# Side-chain replacements in a minibinder against ketopantoate hydroxymethyltransferase

The starting design is a 63-residue minibinder that lays an extended stretch of backbone along the C-terminal strand of its target, ketopantoate hydroxymethyltransferase from Paenibacillaceae (possibly a single domain of the enzyme).

Target sequence: MITTHFLNKVARFADSRVAKIVLNETYEITKFTLKRVENNELILNYMVPFGSVETITLIELKEADDRTLSSNEVYVPVTTDTIMIQTIEVKEG

Starting binder sequence: QYLYGYDAEELRAQGALGVVPSRPTLRLPRAAAGLSREEDLEAAIYEALRQAPVGEIRRVPLR

Binder residues from Leu17 to Leu28 form a ladder of backbone hydrogen bonds with the target between Asp81 and Gly93. The binder's third helix supplies a second surface, setting Leu41, Ile45, Tyr46 and Leu49 against the target's Phe6, Val10, Phe13 and Leu69.

All structures and binding effects here are computed predictions, presumably sensible but never measured. Each candidate makes one replacement in the incumbent, the best design up to that point, and is compared with it.

## L17D

L17D is predicted to improve binding greatly. In this binder loop, Leu17 makes only backbone hydrogen bonds, to the target's Asp81 and Ile83. Aspartate keeps the link to Asp81 and rests against target Thr80. Target Ile83 now pairs with binder Gly18 and gains contacts from binder Gln14 and Ala16. A short polar side chain probably suits this polar target loop better than a leucine with nothing to bury itself against. This candidate becomes the incumbent.

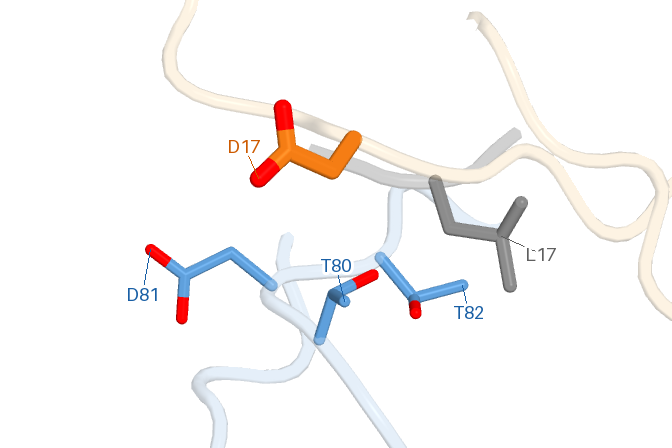
L17D beside target Thr80, Asp81 and Thr82, with the old side chain in gray, the new one in orange and target residues in blue. Only one of the repeated predictions is pictured each time, with dashes for its possible hydrogen bonds; the text goes by what most predictions agree on, which may be fewer bonds.

## R30A

With R30A, predicted binding is essentially unchanged. Arg30, in the binder's second helix, touches target Met1 and forms a salt bridge with target Glu92. Alanine retains only a simple contact with Glu92. The bridge seems to contribute little, as is common for ion pairs that compete with water. The incumbent stays.

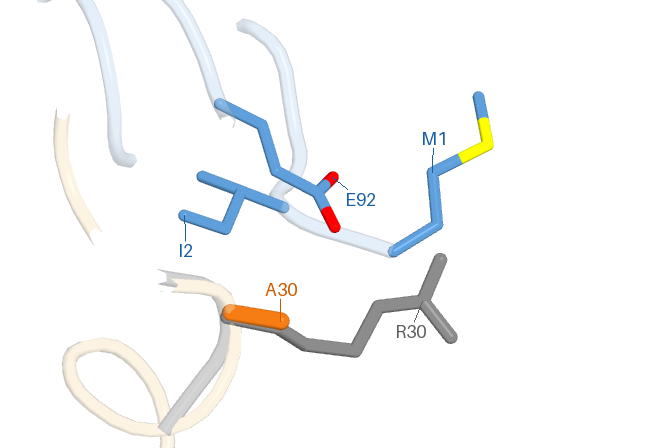
R30A with target Met1, Ile2 and Glu92.

## L26Y

The L26Y candidate underperforms badly in silico. Leu26, on the binder's second strand, lies against target Ile88 and Val90 while its backbone pairs with Glu89 and Lys91. Tyrosine preserves all of this, so the local contacts do not explain the loss. A rigid ring with a polar hydroxyl may fit poorly on this nonpolar patch. Leucine is retained.

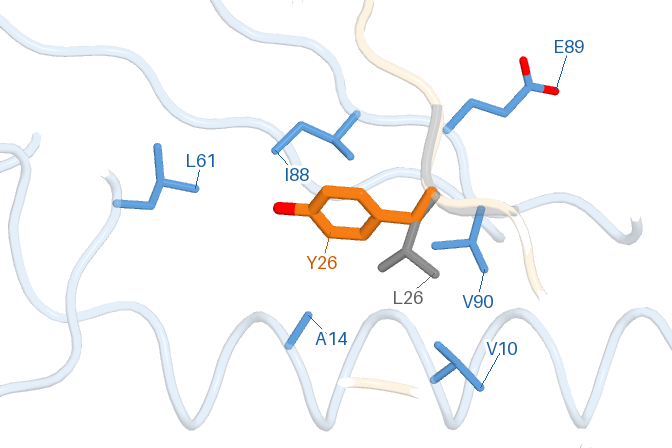
L26Y among target Val10, Ala14, Leu61, Ile88 and Val90.

## I45R

I45R is predicted to impair binding severely. Ile45 projects from the binder's third helix onto target Val10 and Phe13. With arginine there, the complex cannot be modelled reliably, so there are no new contacts to inspect. The likely problem is a charged group forced into a hydrophobic contact between helices. The replacement is dropped.

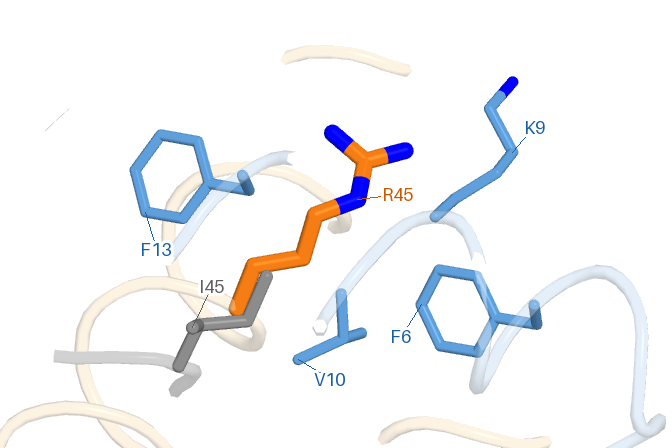
The I45R site with target Phe6, Lys9, Val10 and Phe13.

## R50G

R50G underperforms the incumbent in silico and is set aside. Arginine and glycine make the same backbone hydrogen bond from the binder's third helix to target Leu69, so the contacts offer no explanation. Glycine's flexibility may destabilize the end of the helix, a cost that can arise without any contact disappearing.

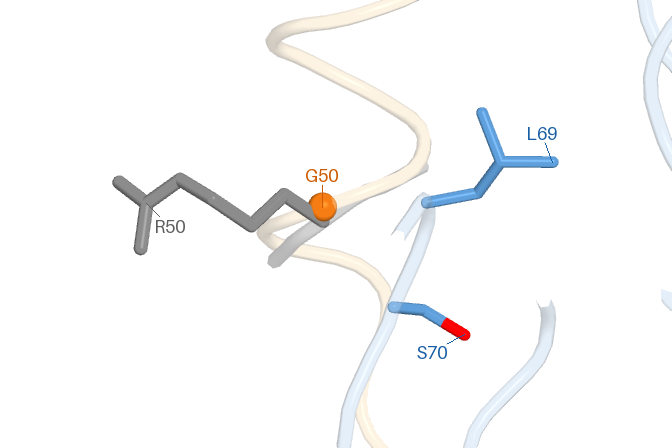
R50G next to target Leu69 and Ser70.

## L26F

The replacement L26F is predicted to impair binding. Phenylalanine keeps the binder's strand pairing and its contacts with target Ile88 and Val90, and also reaches target Val10. Touching more of the target need not mean fitting it better. The penalty is smaller than with tyrosine, which suggests that the ring has a cost and the hydroxyl adds to it. Leu26 stays.

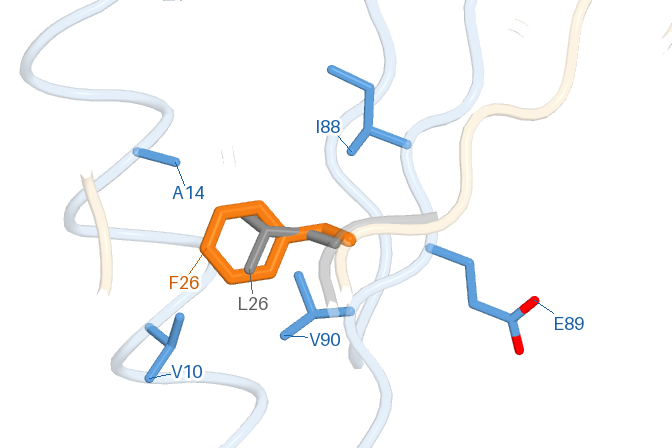
L26F among target Val10, Ala14, Ile88 and Val90.

## R27N

R27N performs on a par with the incumbent in silico. Arg27, on the binder's second strand, touches target Gly93 and sits near the similarly charged target Lys91. Asparagine removes that charge but only grazes either residue. Perhaps the repulsion is minor, or its relief is offset by the lost contact. The replacement is not carried forward.

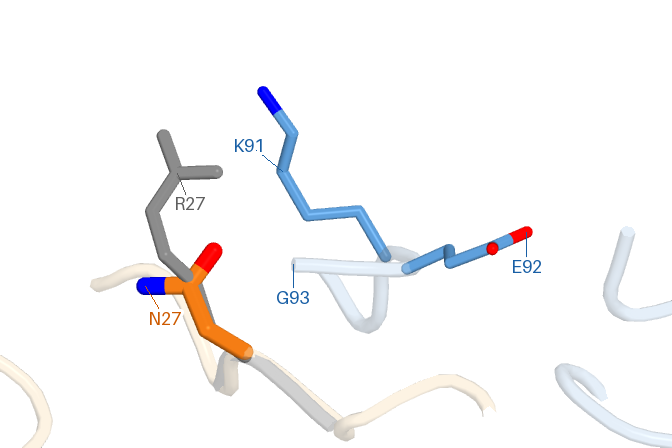
R27N alongside target Lys91, Glu92 and Gly93.

## R27P

R27P underperforms by a wide margin in silico and is discarded. Whereas arginine lies against target Gly93, the proline variant yields no trustworthy bound arrangement. The flanking binder residues, Leu26 and Leu28, both pair with the target's backbone. Proline restricts backbone angles and lacks an amide hydrogen, so it plausibly distorts the strand that holds them.

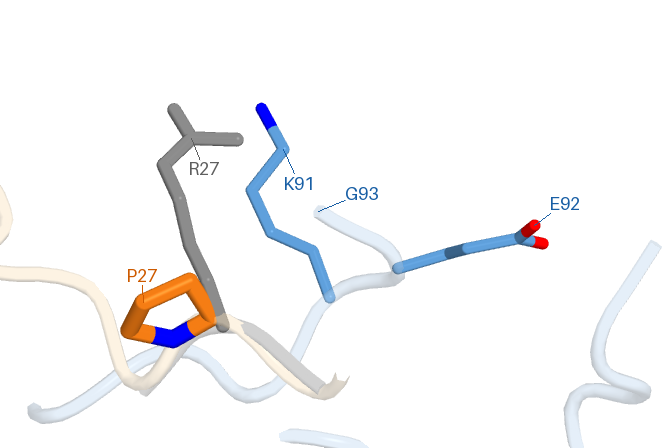
The R27P site with target Lys91, Glu92 and Gly93.

## P53R

P53R outperforms the incumbent in silico. Pro53, in the loop after the binder's third helix, only brushes target Asn72. Arginine forms a hydrogen bond to the backbone of target Ser71, and the backbones of binder Ala52 and Val54 gain hydrogen bonds to Asn72. Both the new side chain and release from proline's constraint may help the loop settle. The new incumbent carries L17D and P53R.

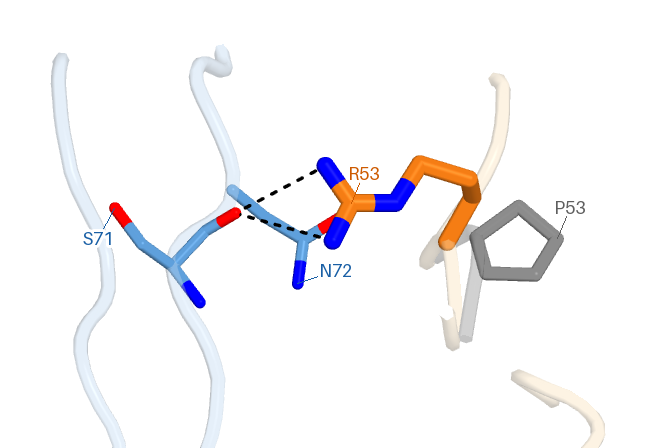
P53R near target Ser71 and Asn72.

## S22E

S22E is predicted to impair binding sharply. Ser22, on the binder's first strand, makes backbone hydrogen bonds with target Ile85 and Thr87. Glutamate holds no consistent contact with the target, and farther along, binder Gly18 loses its pairing with target Ile83. A negative charge may be hard to accommodate here, loosening the strand. Serine remains.

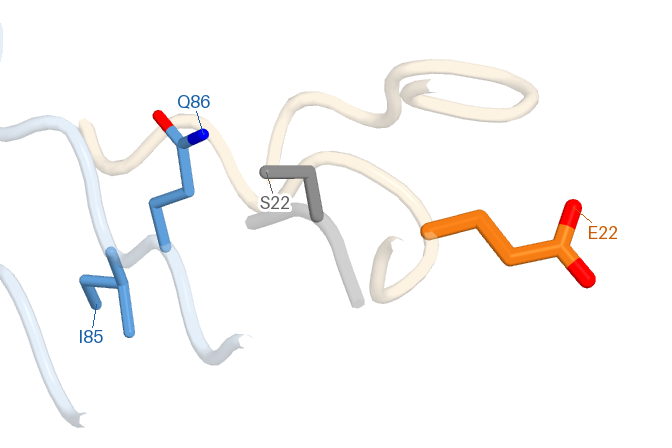
S22E opposite target Ile85 and Gln86.

## G18E

G18E is predicted to improve binding. Gly18, at the start of the binder's first strand, pairs with target Ile83. Glutamate keeps that pairing, adds backbone bonding to target Asp81 and leans on target Thr80, which also gains a hydrogen bond from binder Asp17. The benefit may come from a less flexible strand and an added side chain more than from charge. G18E joins L17D and P53R in the incumbent.

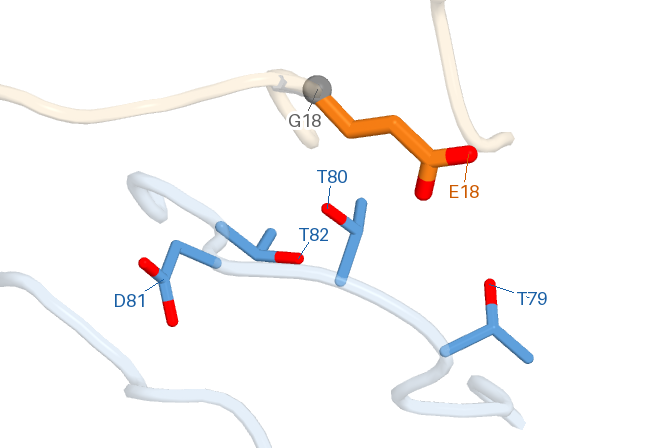
G18E beside target Thr79, Thr80, Asp81 and Thr82.

## L26W

In silico, L26W underperforms the incumbent. Binder Leu26 here contacts target Val10, Ile88 and Val90. Tryptophan keeps the strand contacts but trades Val10 for target Ala14 and Leu42. Elsewhere, binder Arg53 and Val54 lose their hydrogen bonds to target Ser71 and Asn72. Making room for the bulky ring may disturb the wider fit. The candidate is rejected.

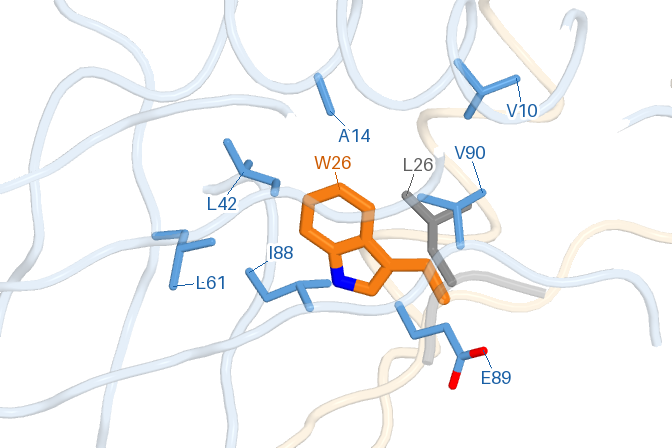
L26W among target Val10, Ala14, Leu42, Ile88 and Val90.

## D17R

D17R is predicted to impair binding heavily. Binder Asp17 has a hydrogen bond to target Thr80 but lies near the negative target Asp81, so a positive charge might seem attractive. Arginine, however, forms no salt bridge there. It bonds to the backbone of target Pro77 and touches Thr80 and Thr82, while the binder shifts and its Glu18 loses contact with Thr80. Since aspartate also beats leucine, the position appears to prefer a short polar residue. Asp17 is kept.

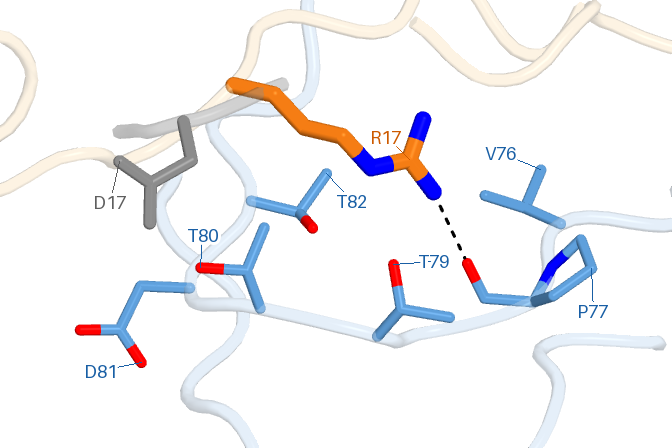
D17R with target Pro77, Thr80, Asp81 and Thr82.

## S22F

S22F leaves predicted binding about where it is. Phenylalanine preserves serine's backbone bonds to target Ile85 and Thr87 and adds contacts with target Ile59, Met84 and Gln86. Meanwhile, binder Arg53 and Val54 lose hydrogen bonds to the target, possibly cancelling the gain. Tolerance of a large ring suggests that glutamate's difficulty here is charge rather than size. The incumbent is unchanged.

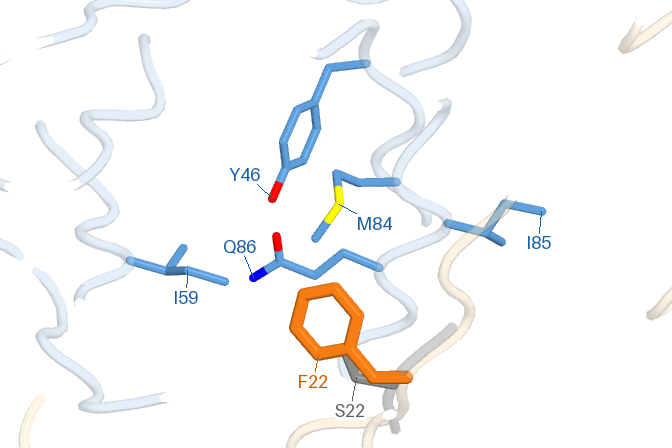
S22F near target Ile59, Met84, Ile85 and Gln86.

## E42Q

The E42Q candidate roughly matches the incumbent in silico and is not adopted. Glutamate and glutamine both lie against target Phe13 from the binder's third helix. They have nearly the same shape, so this contact apparently does not depend on the negative charge.

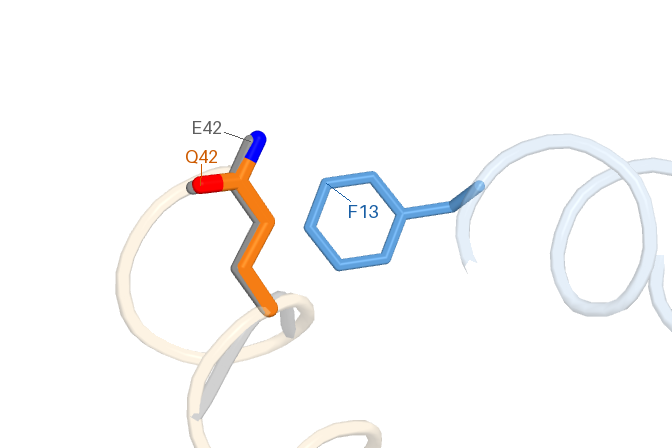
E42Q against target Phe13.

## T25N

T25N makes no appreciable difference to predicted binding. On the binder's second strand, threonine and asparagine each rest against target Lys91. Either small polar side chain seems adequate, and the incumbent keeps Thr25.

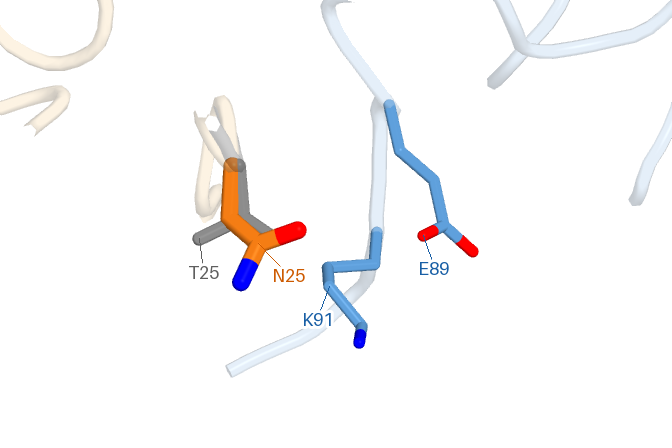
T25N beside target Glu89 and Lys91.

## The final design

The best design overall carries L17D, G18E and P53R. It far outperforms the starting design in silico, and its interface is predicted with confidence.

Final binder sequence: QYLYGYDAEELRAQGADEVVPSRPTLRLPRAAAGLSREEDLEAAIYEALRQARVGEIRRVPLR

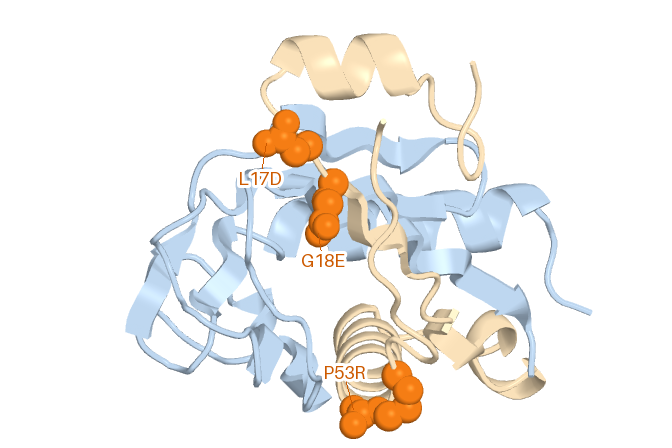
The whole final complex, with the target in pale blue, the binder in pale orange and the side chains from L17D, G18E and P53R as orange spheres.

## What this target wants from a binder

The predictions favor a binder that maintains backbone pairing along the target from Asp81 to Gly93. Near target Thr80, they prefer aspartate to leucine or arginine at binder position 17, and glutamate to glycine at position 18. Binder position 22 accepts serine or phenylalanine, both uncharged. At position 26, aliphatic leucine suits the patch around target Ile88 and Val90 better than any aromatic residue tried.

On the binder's third helix, the models favor hydrophobic Ile45 against target Val10 and Phe13. Its neighbors Leu41, Tyr46 and Leu49 also line the interface, although no candidate tests them. In the following loop, arginine is preferred to proline at position 53, with hydrogen bonds forming to target Ser71 and Asn72. Binder positions 25, 27, 30 and 42 each tolerate a replacement and look less demanding.

The replacements predicted to weaken binding mark what to avoid in the binder: arginine at 17 or 45, glutamate at 22, aromatic rings at 26, proline within the strand at 27, and glycine in the helix at 50.